The surface of YtxJ that this minibinder covers is made of a helix face, several loops and a little strand. It combines methionines and an isoleucine with glutamates, arginines and exposed backbone. The target, annotated as a bacillithiol system redox-active protein, comes from Cytophagales, and the binder has 77 residues and three helices.

Target sequence: MNWNKLTDESQLAIIKEESAQQPVLIFKHSTTCSISAMAYSRLERNWNDAAGIKPYYLDLLQYRAISNKIAGEFGVEHESPQALLIHNGECVYDASHMAISFQALQQAV

Starting binder: SPLTERQKRRLLRGVRRDVVLAEQETAELAAAGQPEPEAEVREFLAIAQRVKRIAEKGSPAGREAAFRYLYDQFILN

Predicted structure:
Amino acid sequence: MNWNKLTDESQLAIIKEESAQQPVLIFKHSTTCSISAMAYSRLERNWNDAAGIKPYYLDLLQYRAISNKIAGEFGVEHESPQALLIHNGECVYDASHMAISFQALQQAV
Amino acid sequence: SPLTERQKRRLLRGVRRDVVLAEQETAELAAAGQPEPEAEVREFLAIAQRVKRIAEKGSPAGREAAFRYLYDQFILN
Repeated sequence: MNWNKLTDESQLAIIKEESAQQPVLIFKHSTTCSISAMAYSRLERNWNDAAGIKPYYLDLLQYRAISNKIAGEFGVEHESPQALLIHNGECVYDASHMAISFQALQQAV
Repeated sequence: SPLTERQKRRLLRGVRRDVVLAEQETAELAAAGQPEPEAEVREFLAIAQRVKRIAEKGSPAGREAAFRYLYDQFILN
């Protein structure tokens, strides 16, 4: 699994554009949180590139401003960890904590 | 700043859902004859069950601490 790192606010516009071509995952990750580490590991273990989902990884502790901007732009209240599936510039599915799973993301495509 | 009742209801719904999901995964692994869940899932479940019980049935001070813990773990961090 090859994460694209989300480290700049300008990337959100790029993500919206890319989401017209394929679903894009934004995964908000807390590097100091065991719940988030568990969600990260479970996504990596079950990930299948054939699903056609492009994964972005956000370190929400380092990039809190980007995390807040995501909540505002996509209209999804912030949680940690959180997965947002973006398609045609809109969040079409979100999940948090134990609910984050690759199967659920694939079914929401 | 103090947590609102709406925030507390949201946090409680979240931890309840997570406990159910973790218990279901544990049961599915056992039924399949596989090892117990990963240590991080087991540790999460033990903590989440305790915090959930305190948030539901604890003293006023205990409940407030449990909701603050959930906010820190599920929202801030």

Every structure and outcome here is a model's prediction, and none is a laboratory measurement. Each trial makes one mutation in the parent, the best design so far, and is compared with it.

## Trial 1: Phe44Ser

What does Phe44Ser do in the binder's second helix?

Result: A large predicted loss. Phenylalanine packs against the target's Ile35, Met38 and Met98, whereas serine reaches only target Ser34. Some polar contacts appear elsewhere, but they apparently cannot make up for removing a large ring from this hydrophobic patch.

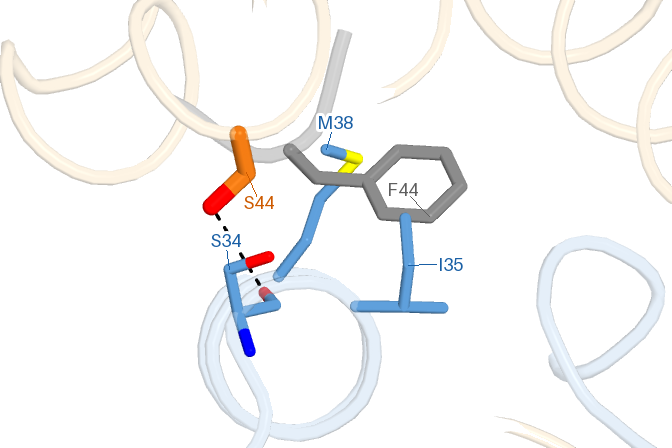
Phe44Ser near target Ser34, Ile35 and Met38, with the old binder laid onto the new pose, the old side chain gray, the new one orange and target residues blue. The close-ups each come from a single predicted structure, whose polar contacts are dashed; the text counts only contacts that most of the models share.

## Trial 2: Gln73Asn

Does shortening an amide in the third helix, Gln73Asn, matter?

Result: Predicted affinity is essentially unchanged. Both side chains only graze the target's Cys33, Ile35 and Ser80, so there is probably little to lose. Binder Asp18 adds a hydrogen bond to target His97, but the parent stays.

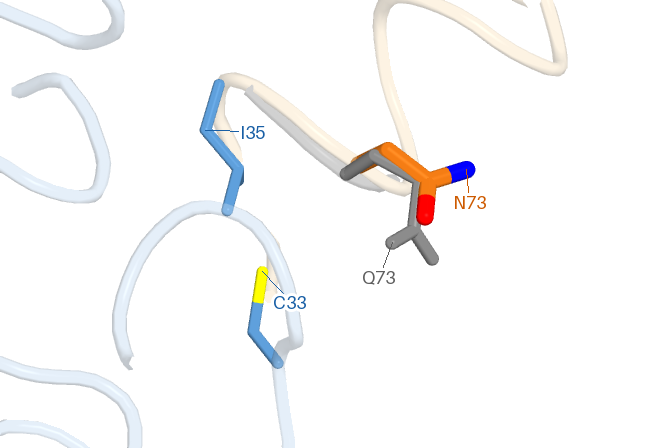
Gln73Asn beside target Cys33 and Ile35.

## Trial 3: Ala22Thr

How does Ala22Thr fare in the first helix?

Result: It underperforms in silico. Alanine just brushes target Met98, and threonine makes no consistent contact. The binder shifts, gaining packing through its Val41 but losing hydrogen bonds from its Arg17 and Asp18 to the target's Ser96, His97 and Met98. The branched side chain may fit poorly in the original arrangement.

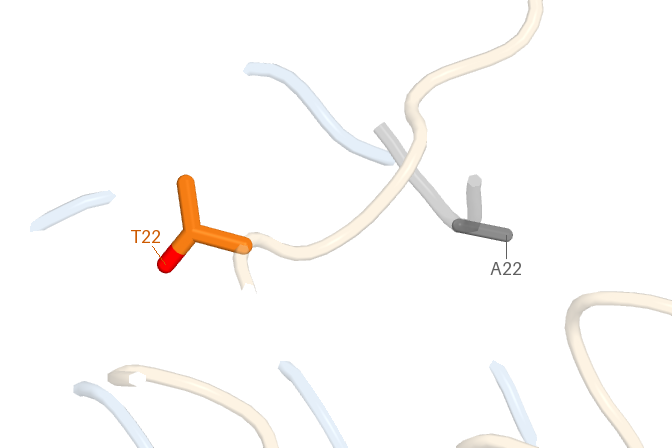
Ala22Thr, with the old binder laid onto the new pose and no target residue near enough to draw.

## Trial 4: Asp18His

What follows from Asp18His, also in the first helix?

Result: Predicted affinity decreases sharply. Aspartate packs on target Met98 and hydrogen-bonds to its backbone. Histidine keeps the packing but bonds to target His97 instead, while binder Arg17 loses its bonds to target Ser96 and His97. A small carboxylate is a good acceptor for a backbone NH, a role the ring seems unable to take over.

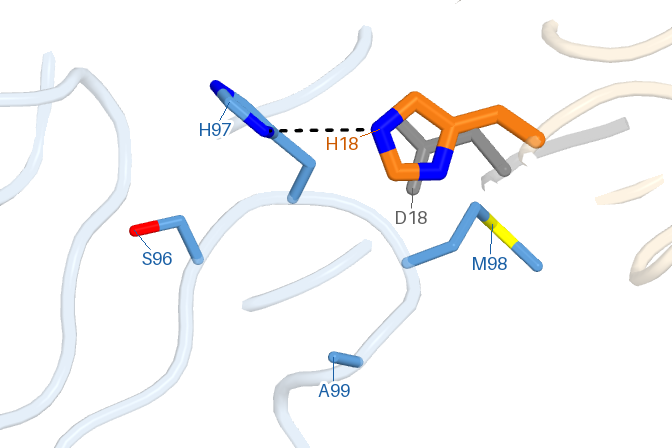
Asp18His with target Ser96, His97, Met98 and Ala99.

## Trial 5: Arg10Lys

Are two basic residues interchangeable in the first helix, as in Arg10Lys?

Result: The two designs are about level in silico. Lysine keeps both salt bridges to the target's Glu77 and Glu79, though not arginine's packing against them. Charge appears to matter more than exact shape. The parent keeps arginine.

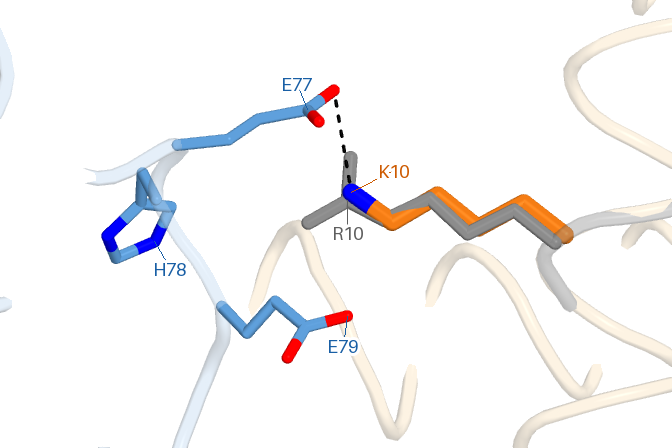
Arg10Lys with target Glu77, His78 and Glu79.

## Trial 6: Asp18Ile

What happens with a branched hydrophobic residue, Asp18Ile?

Result: A predicted loss. Isoleucine packs on the target's Ile35 and His97, but its side chain cannot hydrogen-bond to the Met98 backbone. Binder Arg17 again loses its bond to target Ser96, and binder Arg10 loses packing. The new nonpolar contacts look like a poor trade.

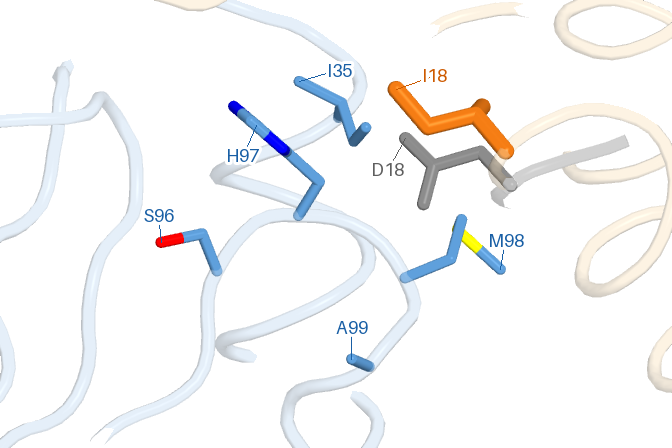
Asp18Ile with target Ile35 and Ser96 through Ala99.

## Trial 7: Arg10Thr

How does the binder respond to Arg10Thr?

Result: Predicted affinity decreases. Short, neutral threonine has no lasting contact with the target, so the salt bridges to target Glu77 and Glu79 disappear. Together with the lysine trial, this suggests that the position needs a positive charge with enough reach.

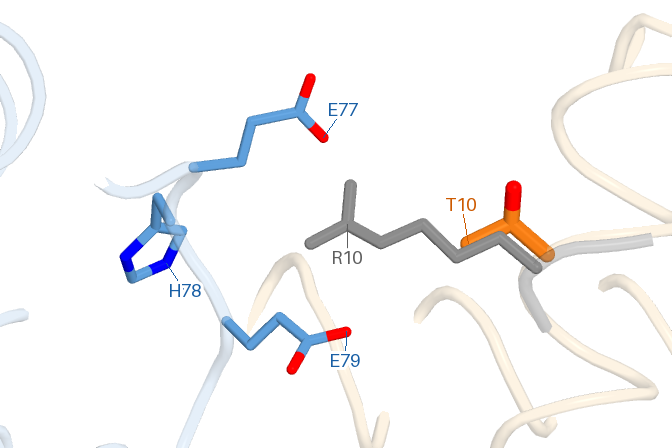
Arg10Thr with target Glu77, His78 and Glu79.

## Trial 8: Asp18Met

What about a flexible side chain, Asp18Met?

Result: This variant underperforms the parent in silico. Methionine rests on target His97 and gives up both of aspartate's contacts with target Met98. Binder Arg17 also loses its hydrogen bonds to target Ser96 and His97. Flexibility seems to be no substitute for the polar anchor.

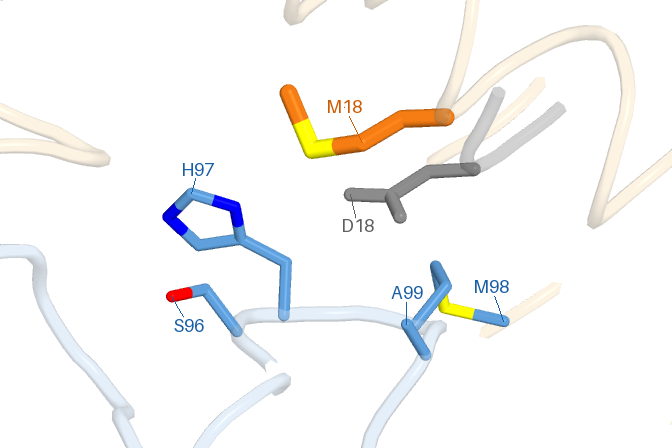
Asp18Met with target Ser96, His97, Met98 and Ala99.

## Trial 9: Ala27Arg

What is the effect of Ala27Arg, late in the first helix?

Result: A predicted gain, and the mutation is carried forward. Neither side chain holds a contact with the target. Binder Asp18 gains a hydrogen bond to target His97, but that bond also appears with Gln73Asn to no benefit, so the contacts leave this gain unexplained.

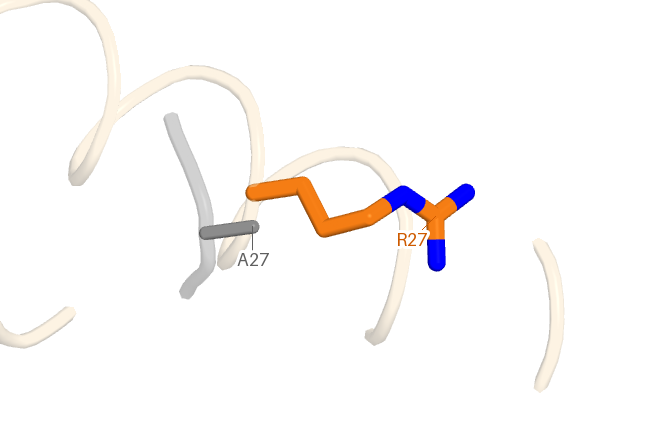
Ala27Arg, with no target residue near enough to draw.

## Trial 10: Asp18Tyr

With Arg27 now in the parent, how does Asp18Tyr do?

Result: Predicted affinity decreases. Tyrosine packs on the target's Ile35 and Met98 but drops the hydrogen bonds to His97 and the Met98 backbone. Binder Phe44 also loses its contact with target Met98. All four replacements of Asp18 lack the backbone bond, which points to it as a likely shared cause.

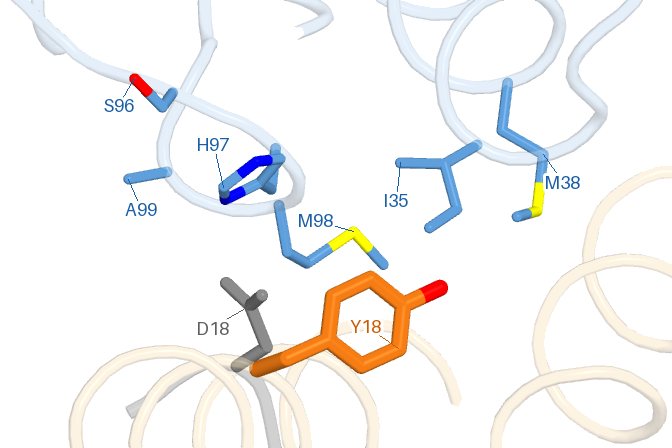
Asp18Tyr with target Ile35, Met38 and Ser96 through Ala99.

## Trial 11: Ile75Leu

Does moving a methyl branch in the third helix, Ile75Leu, make a difference?

Result: It brings a predicted loss. Leucine keeps the backbone hydrogen bond to target His78, stops packing on target Glu79 and adds a backbone bond with target Ser80. Binder Leu76 gains a bond to target His78 too, so extra hydrogen bonds alone need not improve a prediction.

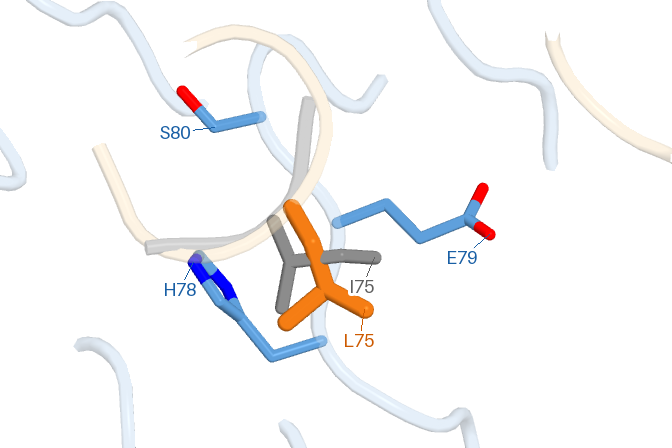
Ile75Leu with target His78, Glu79 and Ser80.

## Trial 12: Glu25Met

What comes of removing a charge from the first helix with Glu25Met?

Result: The mutant underperforms in silico. Glutamate forms a salt bridge with target Arg42, while methionine only packs against that arginine and target Met98. This basic edge of the site probably prefers an acidic partner to extra hydrophobic contact.

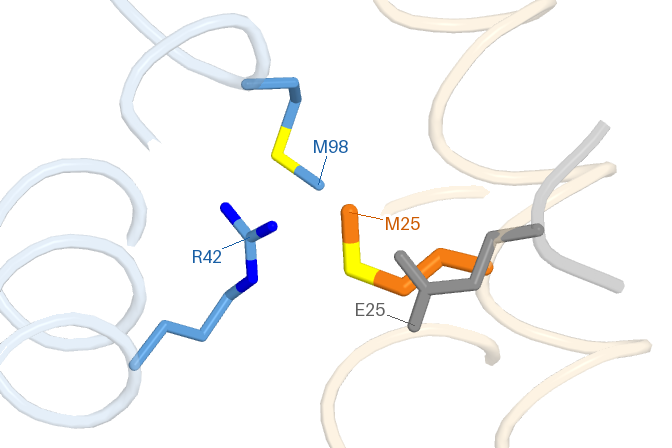
Glu25Met with target Arg42 and Met98.

## Trial 13: Phe74Leu

How does Phe74Leu change things in the third helix?

Result: It outperforms the parent in silico and is carried forward alongside Arg27. Leucine, like phenylalanine, packs on target His97 and uses its backbone to hydrogen-bond with target Ser80 and His97. Elsewhere, binder Glu38 now packs on target Met38, and binder Glu40 on target Ser34. The smaller side chain may let the binder settle closer to the target's helix.

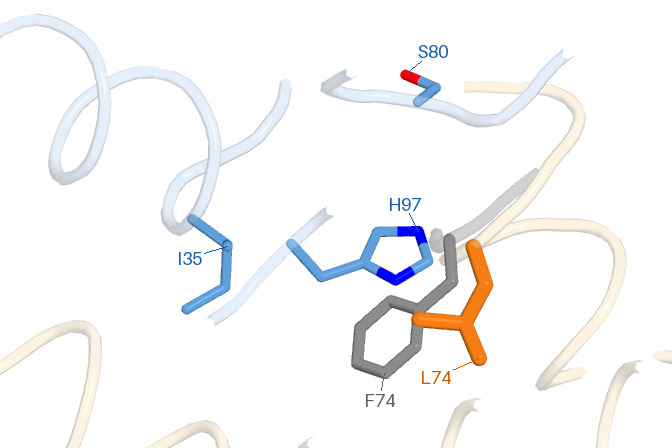
Phe74Leu with target Ile35, Ser80 and His97.

## Trial 14: Glu38Asp

What happens when Glu38Asp shortens an acid in the binder loop after the first helix?

Result: Predicted affinity decreases. Glutamate packs on target Met38 and pairs with both target Arg42 and Arg45, whereas aspartate keeps only the Arg45 bridge. Binder Asp18, Glu40 and Val41 each lose a contact as well. The charge is the same, so reach is the likely difference.

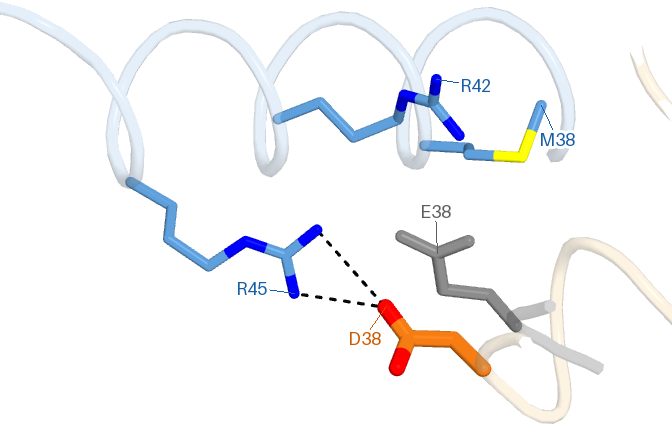
Glu38Asp with target Met38, Arg42 and Arg45.

## Trial 15: Ile75Leu

How does Ile75Leu fare now that the parent carries Leu74?

Result: The predicted loss is large. This time leucine keeps both the bond to target His78 and the packing on target Glu79, so losing that packing cannot explain both failures. The contacts of binder Glu38 with target Met38 and binder Glu40 with target Ser34 vanish. Isoleucine's shape may help seat the binder, but the local contacts do not show how.

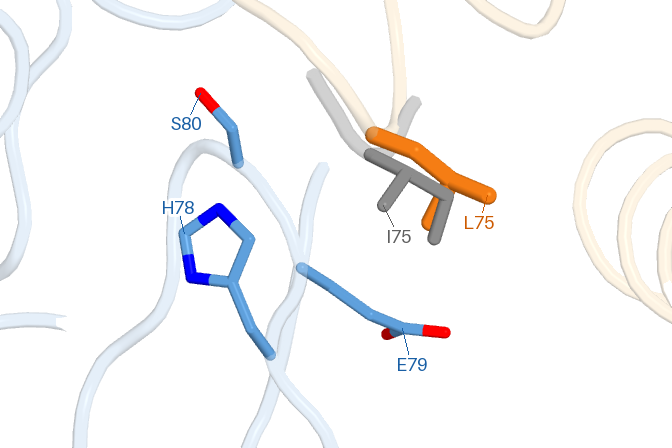
Ile75Leu with target His78, Glu79 and Ser80.

## Trial 16: Leu21Ile

What does the reverse swap, Leu21Ile, do in the first helix?

Result: Predicted affinity holds about steady. Both residues pack on the target's Met98 and Ala99, which suggests that either branching pattern can cover this spot. The parent keeps leucine.

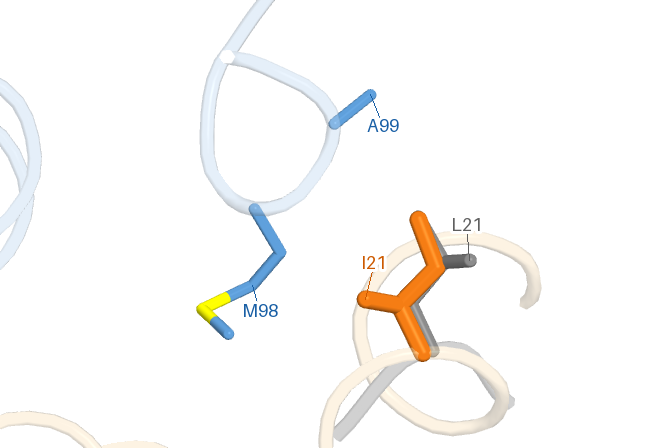
Leu21Ile with target Met98 and Ala99.

## The resulting design

The best design carries Ala27Arg and Phe74Leu. It far outperforms the starting binder in silico, and its interface is predicted with confidence.

Final binder: SPLTERQKRRLLRGVRRDVVLAEQETRELAAAGQPEPEAEVREFLAIAQRVKRIAEKGSPAGREAAFRYLYDQLILN

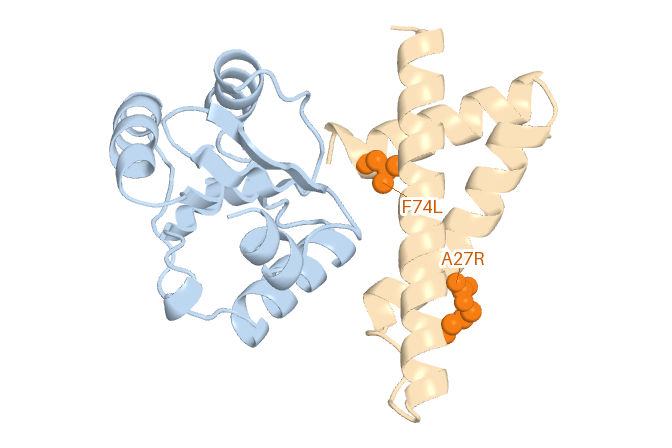
The whole final complex, with the target pale blue, the binder pale orange and the side chains that differ from the start as orange spheres.

## What this target wants

The predictions favor hydrophobic cover for the target's Ile35, Met38, Met98 and Ala99, supplied by binder Phe44, Val41 and a leucine or isoleucine at position 21. Beside this patch they favor binder Asp18, which hydrogen-bonds to target His97 and the Met98 backbone, with binder Arg17 also bonding to His97.

On the flanks they favor opposite charges with long reach: arginine or lysine at binder position 10 for target Glu77 and Glu79, and binder Glu25 and Glu38 for the target's Arg42 and Arg45 pair. The binder's last four residues attach largely through backbone hydrogen bonds, and the predictions prefer leucine at 74 and isoleucine at 75. Binder Arg27 is favored too, though it has no consistent target contact.

In the binder, the predictions argue against shrinking Phe44 to serine, putting threonine at 22, shortening Glu38, placing leucine at 75, or removing the charge at 10, 18 or 25.